Fitting a nanobody to an aminoacyl carrier protein

A binder for aminoacyl carrier protein 1 from Bradyrhizobium diazoefficiens faces a mixed surface. The site is mostly helical, with methionines and other greasy side chains lying among polar and acidic ones. Covering the grease releases water, but any polar group buried along with it needs a new hydrogen-bond partner.

The target sequence: MQAFNTDVRNRIIKLVKGILEQNALAADVTPQAKLVDVGLTSMDMVNLMLGVEAEFDFTIPQSEITPENFQSVETLERMVMTQLQPATAA

The starting nanobody, our first lead: EVKLVESGGGLVQPGGSLRLSCAASGFTDTIGYMGWYRQTPGKQRDLVADIFLWEFPDYGDSVKGRFTISRDNTKNTVYLQMNSLKPEDTAVYYCAAIFLSRGGTRYWGQGTQVTVSS

The predicted pose of the binder on its target:
Amino acid sequence: MQAFNTDVRNRIIKLVKGILEQNALAADVTPQAKLVDVGLTSMDMVNLMLGVEAEFDFTIPQSEITPENFQSVETLERMVMTQLQPATAA
Amino acid sequence: EVKLVESGGGLVQPGGSLRLSCAASGFTDTIGYMGWYRQTPGKQRDLVADIFLWEFPDYGDSVKGRFTISRDNTKNTVYLQMNSLKPEDTAVYYCAAIFLSRGGTRYWGQGTQVTVSS
Repeated sequence: MQAFNTDVRNRIIKLVKGILEQNALAADVTPQAKLVDVGLTSMDMVNLMLGVEAEFDFTIPQSEITPENFQSVETLERMVMTQLQPATAA
Repeated sequence: EVKLVESGGGLVQPGGSLRLSCAASGFTDTIGYMGWYRQTPGKQRDLVADIFLWEFPDYGDSVKGRFTISRDNTKNTVYLQMNSLKPEDTAVYYCAAIFLSRGGTRYWGQGTQVTVSS
């Protein structure tokens, strides 16, 4: 079970670092850091979102495409985990 | 059919202001990105300003501090407030939108002419 959270987090960090490296930037990407503060542009954020869908093989529901979910690695991780482990029937 | 319609262009004196609007229609999915680009004859379209998820704006170096991108939260409309206009801001201004649910496809408007001249 519990390597699952670490795996998702590390994969998202790798995506962010990959984009930053393409921009010739090196930044310390902590789970709590705001993604805009580590150097991602508006277009980089688009590419990050698309990269998350490809990495985890799902389509982000439109209701989850929100500024709150794209604040940090931690908020993205939380959203991805909700999609990979659906809640029981409501 | 996705449509982006720009408006608000025109002729203005140096030092003046204009406000461009871009209304997006023909879709039900979330717009992830909107931006303003400009083009002069014989050149590629240059980024002026863009915004991710209505919260994270960026600006080209030549317009930073003079132009502001914003959104009407109840509409799929993006604005570009252009202050302290200079003759070098003369161009056709294009609106662009990216729909995240469509593989990141970028859509363009038809453009609106901005002319800064005395």

All structures and outcomes here are computed, by comparing predicted interfaces, rather than measured. Numbering is sequential along each chain, not an antibody scheme. Each step modifies the current lead; swapped residues are always the binder's, and the residues they touch are the target's.

Step 1 puts glutamine in place of Thr28, which grazes target Gln62, and methionine in place of Glu55, which rests on Pro67. Predicted binding is essentially unchanged, and the lead stays. Methionine also rests on Pro67, suggesting that this contact needs no charge.

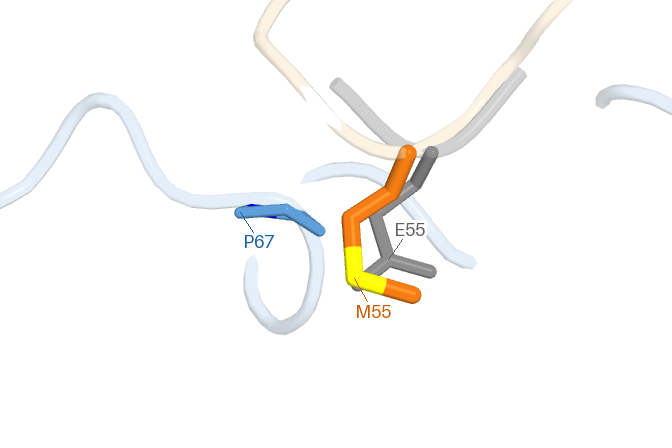
Methionine (new, orange) in place of Glu55 (old, gray), with target Pro67 (blue). Here and below, any dashes link polar atoms that lie close in one sampled model; the text goes by what most predictions agree on, which may be fewer bonds.

Step 2 tries tryptophan in place of Phe52, a CDR2 residue covering target Ser42, Met45, Val46 and Phe70. At the margins, Asp29 becomes glutamine, Pro57 threonine and Arg106 isoleucine. The set is expected to hurt. Tryptophan adds Met49, but binder Leu53 loses most of its contacts, perhaps displaced by the larger ring.

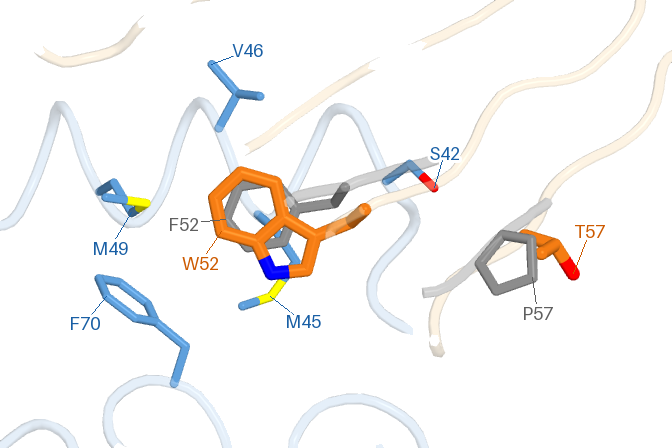
Tryptophan at 52 and threonine at 57, with target Ser42, Met49 and Phe70.

Step 3 places valine at Phe56, which touches target Val36 and Pro67, asparagine at Asp58, which hydrogen-bonds to Ser42, and aspartate at the peripheral Arg106. Predicted binding is reduced. Valine loses the ring's contacts and asparagine drops the bond to Ser42's backbone; either could be responsible.

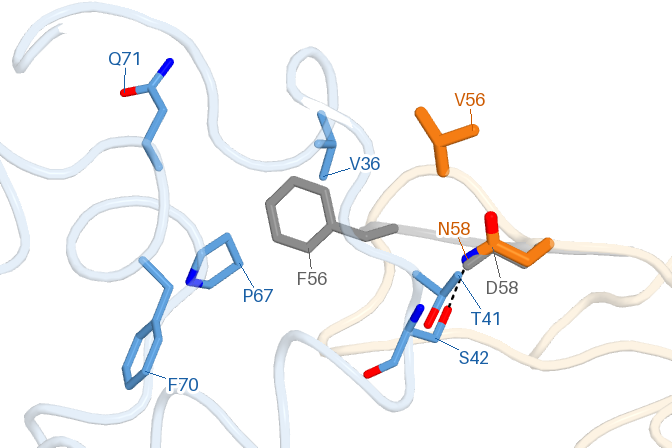
Valine at 56 and asparagine at 58, with target Val36, Ser42 and Pro67.

Step 4 has leucine in place of Thr30 and glutamine in place of Asp50, altering the hydrogen-bond partners of target Gln62 and Ser42, plus tyrosine at Phe52, over Met45. The predicted loss is large. No reliable pose emerges, so contacts cannot explain it.

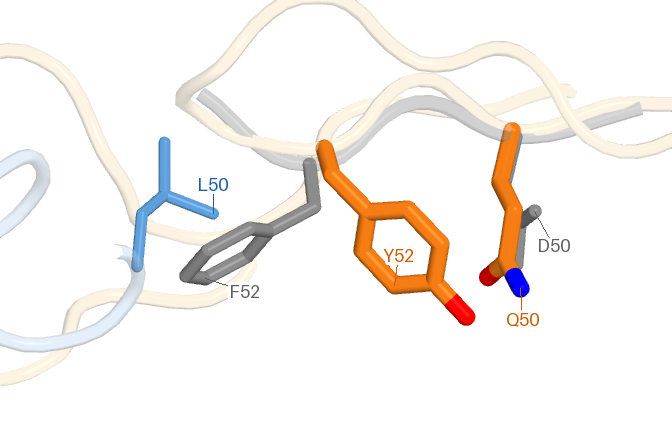
Tyrosine at 52 and glutamine at 50, with target Leu50 and the old binder overlaid on the new pose.

Step 5 puts histidine in place of Asp50, beside target Ser42, and glutamine in place of Leu53, which spans Ile65, Thr66, Pro67 and Phe70. At the edges, Asp29 becomes tyrosine and Gly104 isoleucine. This comes out far behind in the prediction, with no dependable pose to interpret.

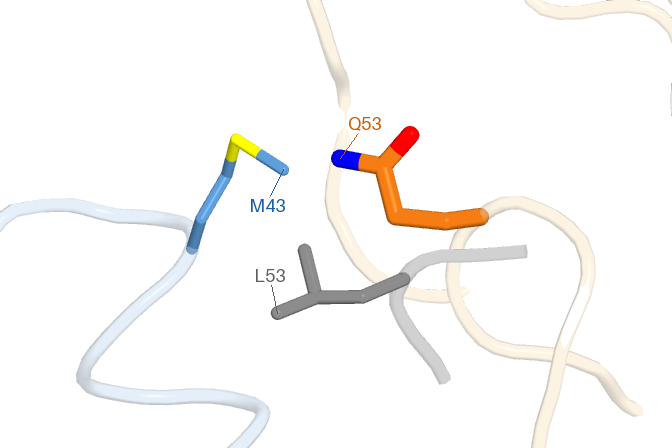
Glutamine at 53, with target Met43 and the old binder overlaid on the new pose.

Step 6 changes three residues around target Ser42: Phe52 to serine, Phe56 to leucine and Asp58 to glutamine. Asp29, near Gln62, also becomes glutamine. The result is computed to be strongly unfavorable. The pose is uncertain, though removing two rings plausibly costs hydrophobic burial.

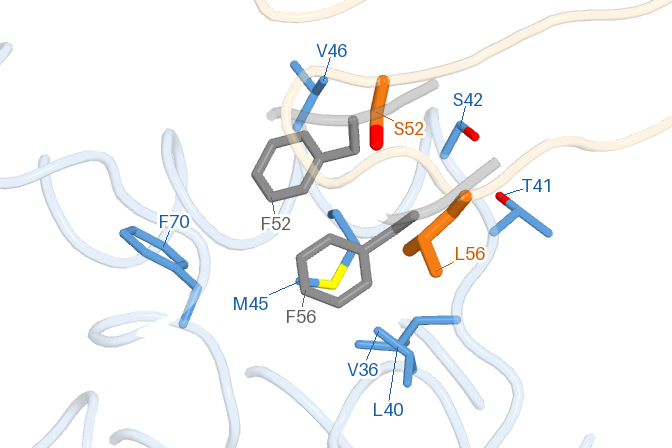
Leucine at 56 and serine at 52, with target Val36, Met45 and Phe70.

Step 7 tries serine in place of Thr30, which bonds to target Gln62 and touches Ile65, with tyrosine at Asp29 and aspartate at Arg106 on the rim. Predicted binding falls. Serine keeps the backbone bond but loses the other bond and Ile65, so threonine's methyl group may matter.

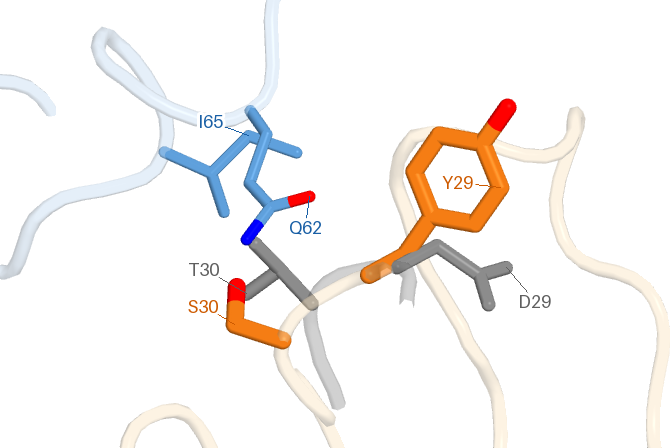
Serine at 30 and tyrosine at 29, with target Gln62 and Ile65.

Step 8 puts arginine in place of Phe56 and serine in place of Asp58, both hydrogen-bonded to target Ser42. The pair is expected to hurt. Both replacements only brush the target, and the lost bonds and packing are the likely cost.

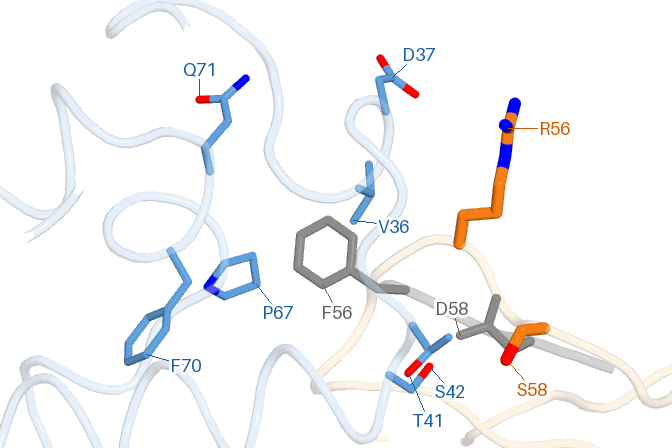
Arginine at 56 and serine at 58, with target Val36, Asp37 and Ser42.

Step 9 uses methionine in place of Leu53, on the patch around target Phe70, with tyrosine at Gly103 and lysine at Gly104, both near Leu50. It is a predicted loss. Lysine gains Asn47 and Leu50, but methionine misses Phe70 and binder Thr30 loses its backbone bond, which may outweigh those additions.

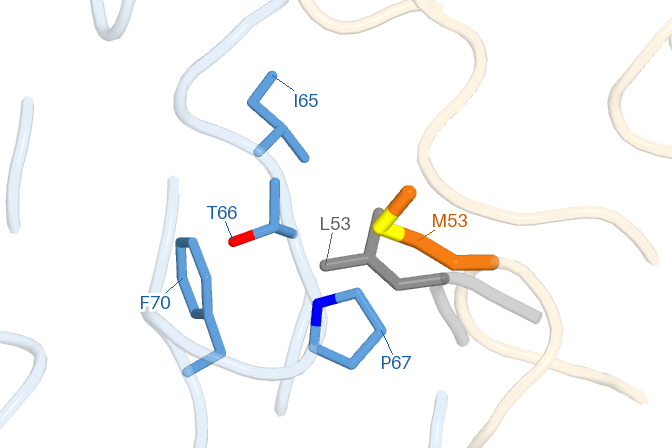
Methionine at 53, with target Ile65, Thr66, Pro67 and Phe70.

Step 10 changes Leu53 to glutamine and Glu55 to tyrosine, both at target Pro67. In CDR3, Ile98, on Met43 and Val46, becomes tyrosine, and Gly103, near Leu50, tryptophan. Predicted binding drops sharply. Without a trustworthy pose, the cause stays open.

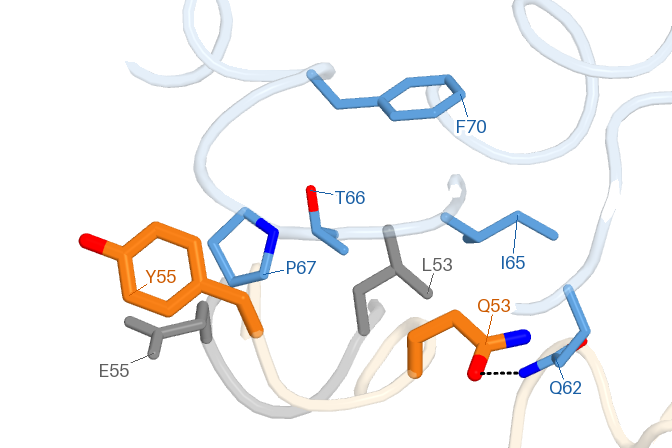
Glutamine at 53 and tyrosine at 55, with target Ile65, Pro67 and Phe70.

Step 11 pairs tyrosine in place of Asp29, near target Gln62, with valine in place of Phe56, on Val36 and Pro67. It comes out behind in the prediction. Tyrosine settles against Gln62, but valine hardly reaches the target and binder Asp50 loses its Ser42 bond, probably a poor trade.

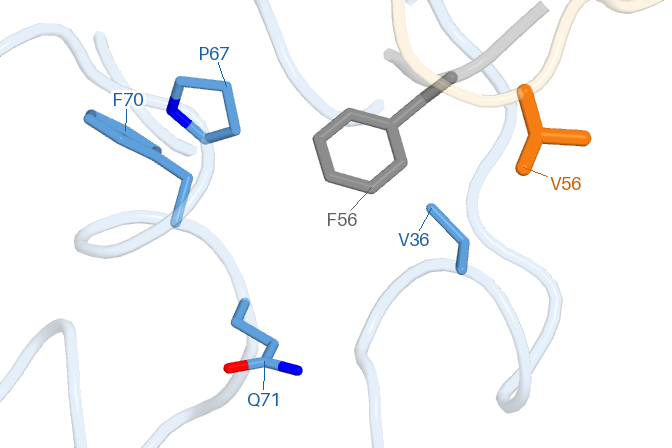
Valine at 56, with target Val36 and Pro67.

Step 12 puts proline in place of Gly32 in CDR1 and lysine in place of Ser101 in CDR3. Neither old residue has a steady contact. Predicted binding is improved, and this becomes the current lead. Proline meets target Met49, while lysine finds no lasting partner. The nonpolar ring suits methionine and may stiffen the loop, though the two swaps are not tested separately.

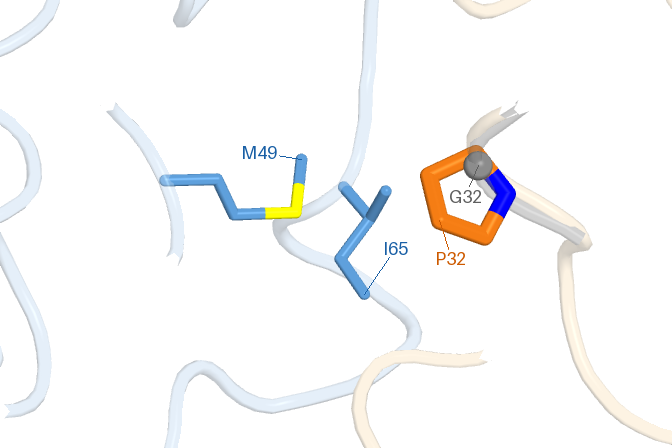
Proline at 32, with target Met49 and Ile65.

Step 13 tries valine in place of Leu100, which touches target Met49 and Leu50. Trp54 and Glu55, both on Pro67, become glutamate and aspartate, and Pro57, near Ser42, becomes threonine. This is a predicted gain, and all four carry forward. Valine touches Met49 and Ile65, Glu54 keeps Pro67, and binder Leu53 regains Phe70, lost in the previous step. Trimming bulk may let the loops seat better.

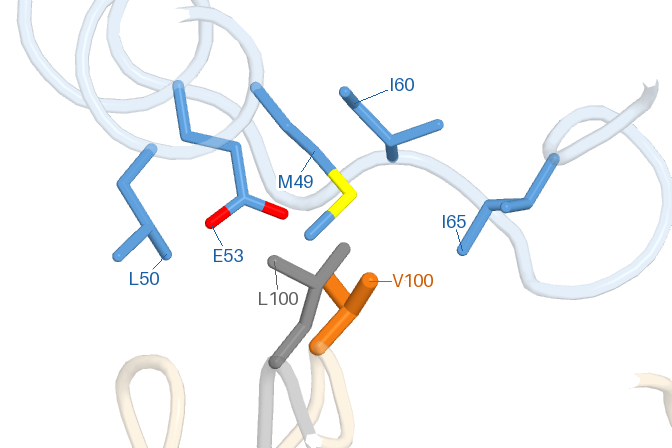
Valine at 100, with target Met49, Leu50 and Ile65.

Step 14 puts valine in place of Phe56, now against target Leu35, Val36, Ser42 and Met45, and serine in place of Asp58, Ser42's partner. The pair is computed to be unfavorable. Valine retains most contacts while serine loses both hydrogen bonds, pointing to position 58 as the likelier cause.

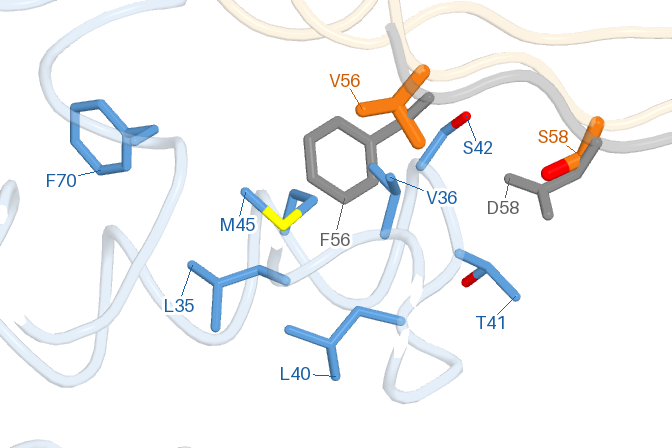
Valine at 56 and serine at 58, with target Val36, Thr41 and Ser42.

Step 15 combines the same valine in place of Phe56 with arginine at Gly104 and aspartate at Arg106, positions that skim target Leu50 and Met43. It comes out slightly ahead in the prediction and becomes the current lead. Valine keeps Val36 and the backbone bond to Ser42, while Arg104 lies against Met43 and Leu50. Arginine's long hydrocarbon stem may make up for the missing ring.

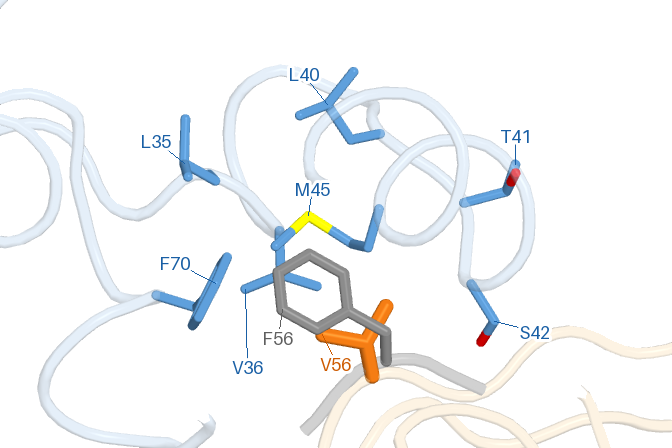
Valine at 56, with target Leu35, Val36, Ser42 and Met45.

Step 16 has serine in place of Asp50, bonded to target Ser42, and leucine in place of Val100, on Met49 and Leu50. Predicted binding is reduced. Leucine adds contacts and serine keeps a hydrogen bond, but binder Phe52 and Val56 lose their backbone bonds to Ser42, suggesting that this network counts for more than extra packing.

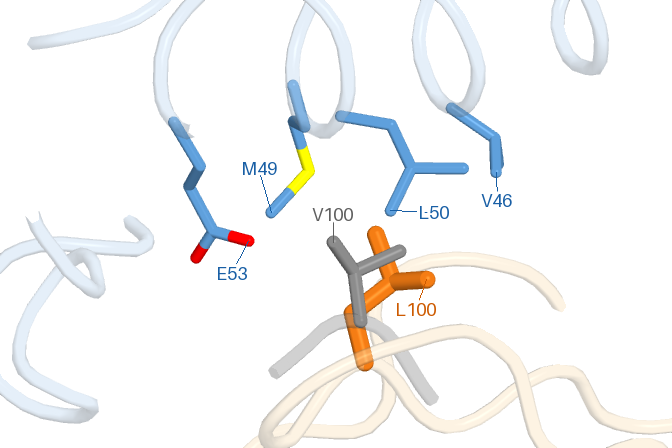
Leucine at 100, with target Val46, Met49 and Leu50.

Step 17 puts histidine in place of Asp29, on target Gln62; serine in place of Val56, on Val36; and methionine in place of Arg104, on Met43 and Leu50. The prediction is about level, so the lead stays. New hydrogen bonds to Gln62 and Ser42 may offset lost packing and the bonds that binder Thr30 gives up.

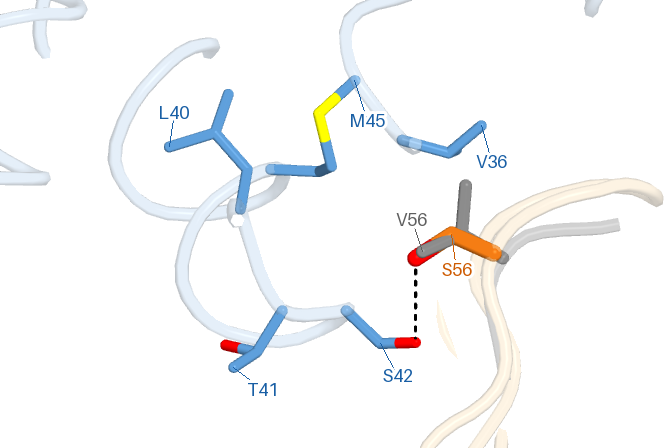
Serine at 56, with target Val36 and Ser42.

Step 18 changes Asp29 to tyrosine and Thr30 to arginine, both at target Gln62. It also puts glycine in place of Leu53, on Ile65 through Pro67, and of Arg102, which forms a salt bridge with Asp57. The predicted loss is large. Arg30 pairs with target Glu53, but the glycines surrender nearly all contact, probably stripping away two anchors.

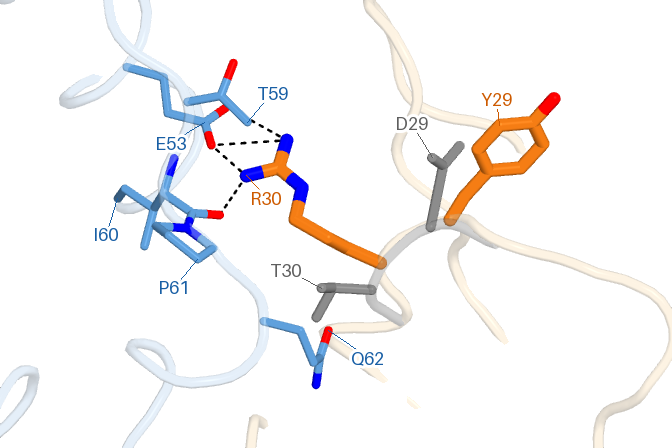
Arginine at 30 and tyrosine at 29, with target Glu53, Ile60 and Gln62 and the old binder overlaid on the new pose.

The best design is the lead from step 15, which also carries the swaps of steps 12 and 13. Its modelled interface is confident, and its predicted binding is far better than the start's.

Its sequence: EVKLVESGGGLVQPGGSLRLSCAASGFTDTIPYMGWYRQTPGKQRDLVADIFLEDVTDYGDSVKGRFTISRDNTKNTVYLQMNSLKPEDTAVYYCAAIFVKRGRTDYWGQGTQVTVSS

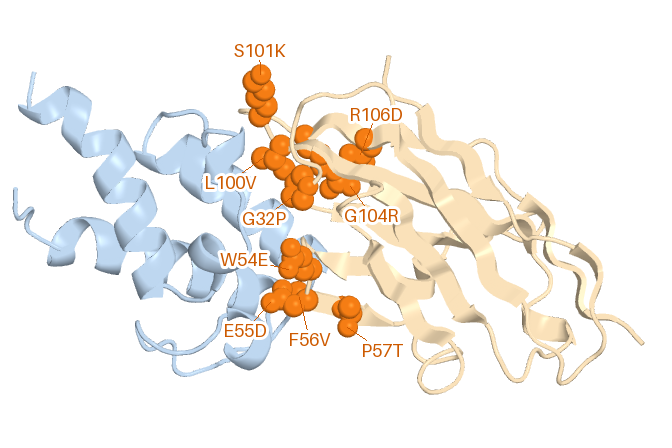
The final complex, with the target pale blue, the binder pale orange and the changed side chains as orange spheres.

The predictions favor a binder that surrounds target Ser42 with hydrogen bonds, from Asp50, Asp58 and the CDR2 backbone. Beside that network they favor nonpolar cover: binder Phe52 and Tyr33 over the helix bearing Val46, Leu53 on Ile65 through Pro67, Ile98 on Met43, and the compact Pro32 and Val100 on Met49. At the rim, binder Thr30 bonds to Gln62, Arg102 pairs with Asp57, and the long Arg104 reaches Met43 and Leu50.

Position 56 depends on context, accepting a small side chain only in designs that also have a long one at 104 among other swaps. The predictions argue against replacing binder Thr30, Asp50, Phe52, Leu53 or Asp58, since every step that does so falls behind, although each also changes other residues. They likewise discourage adding contacts at the expense of the hydrogen bonds around target Ser42.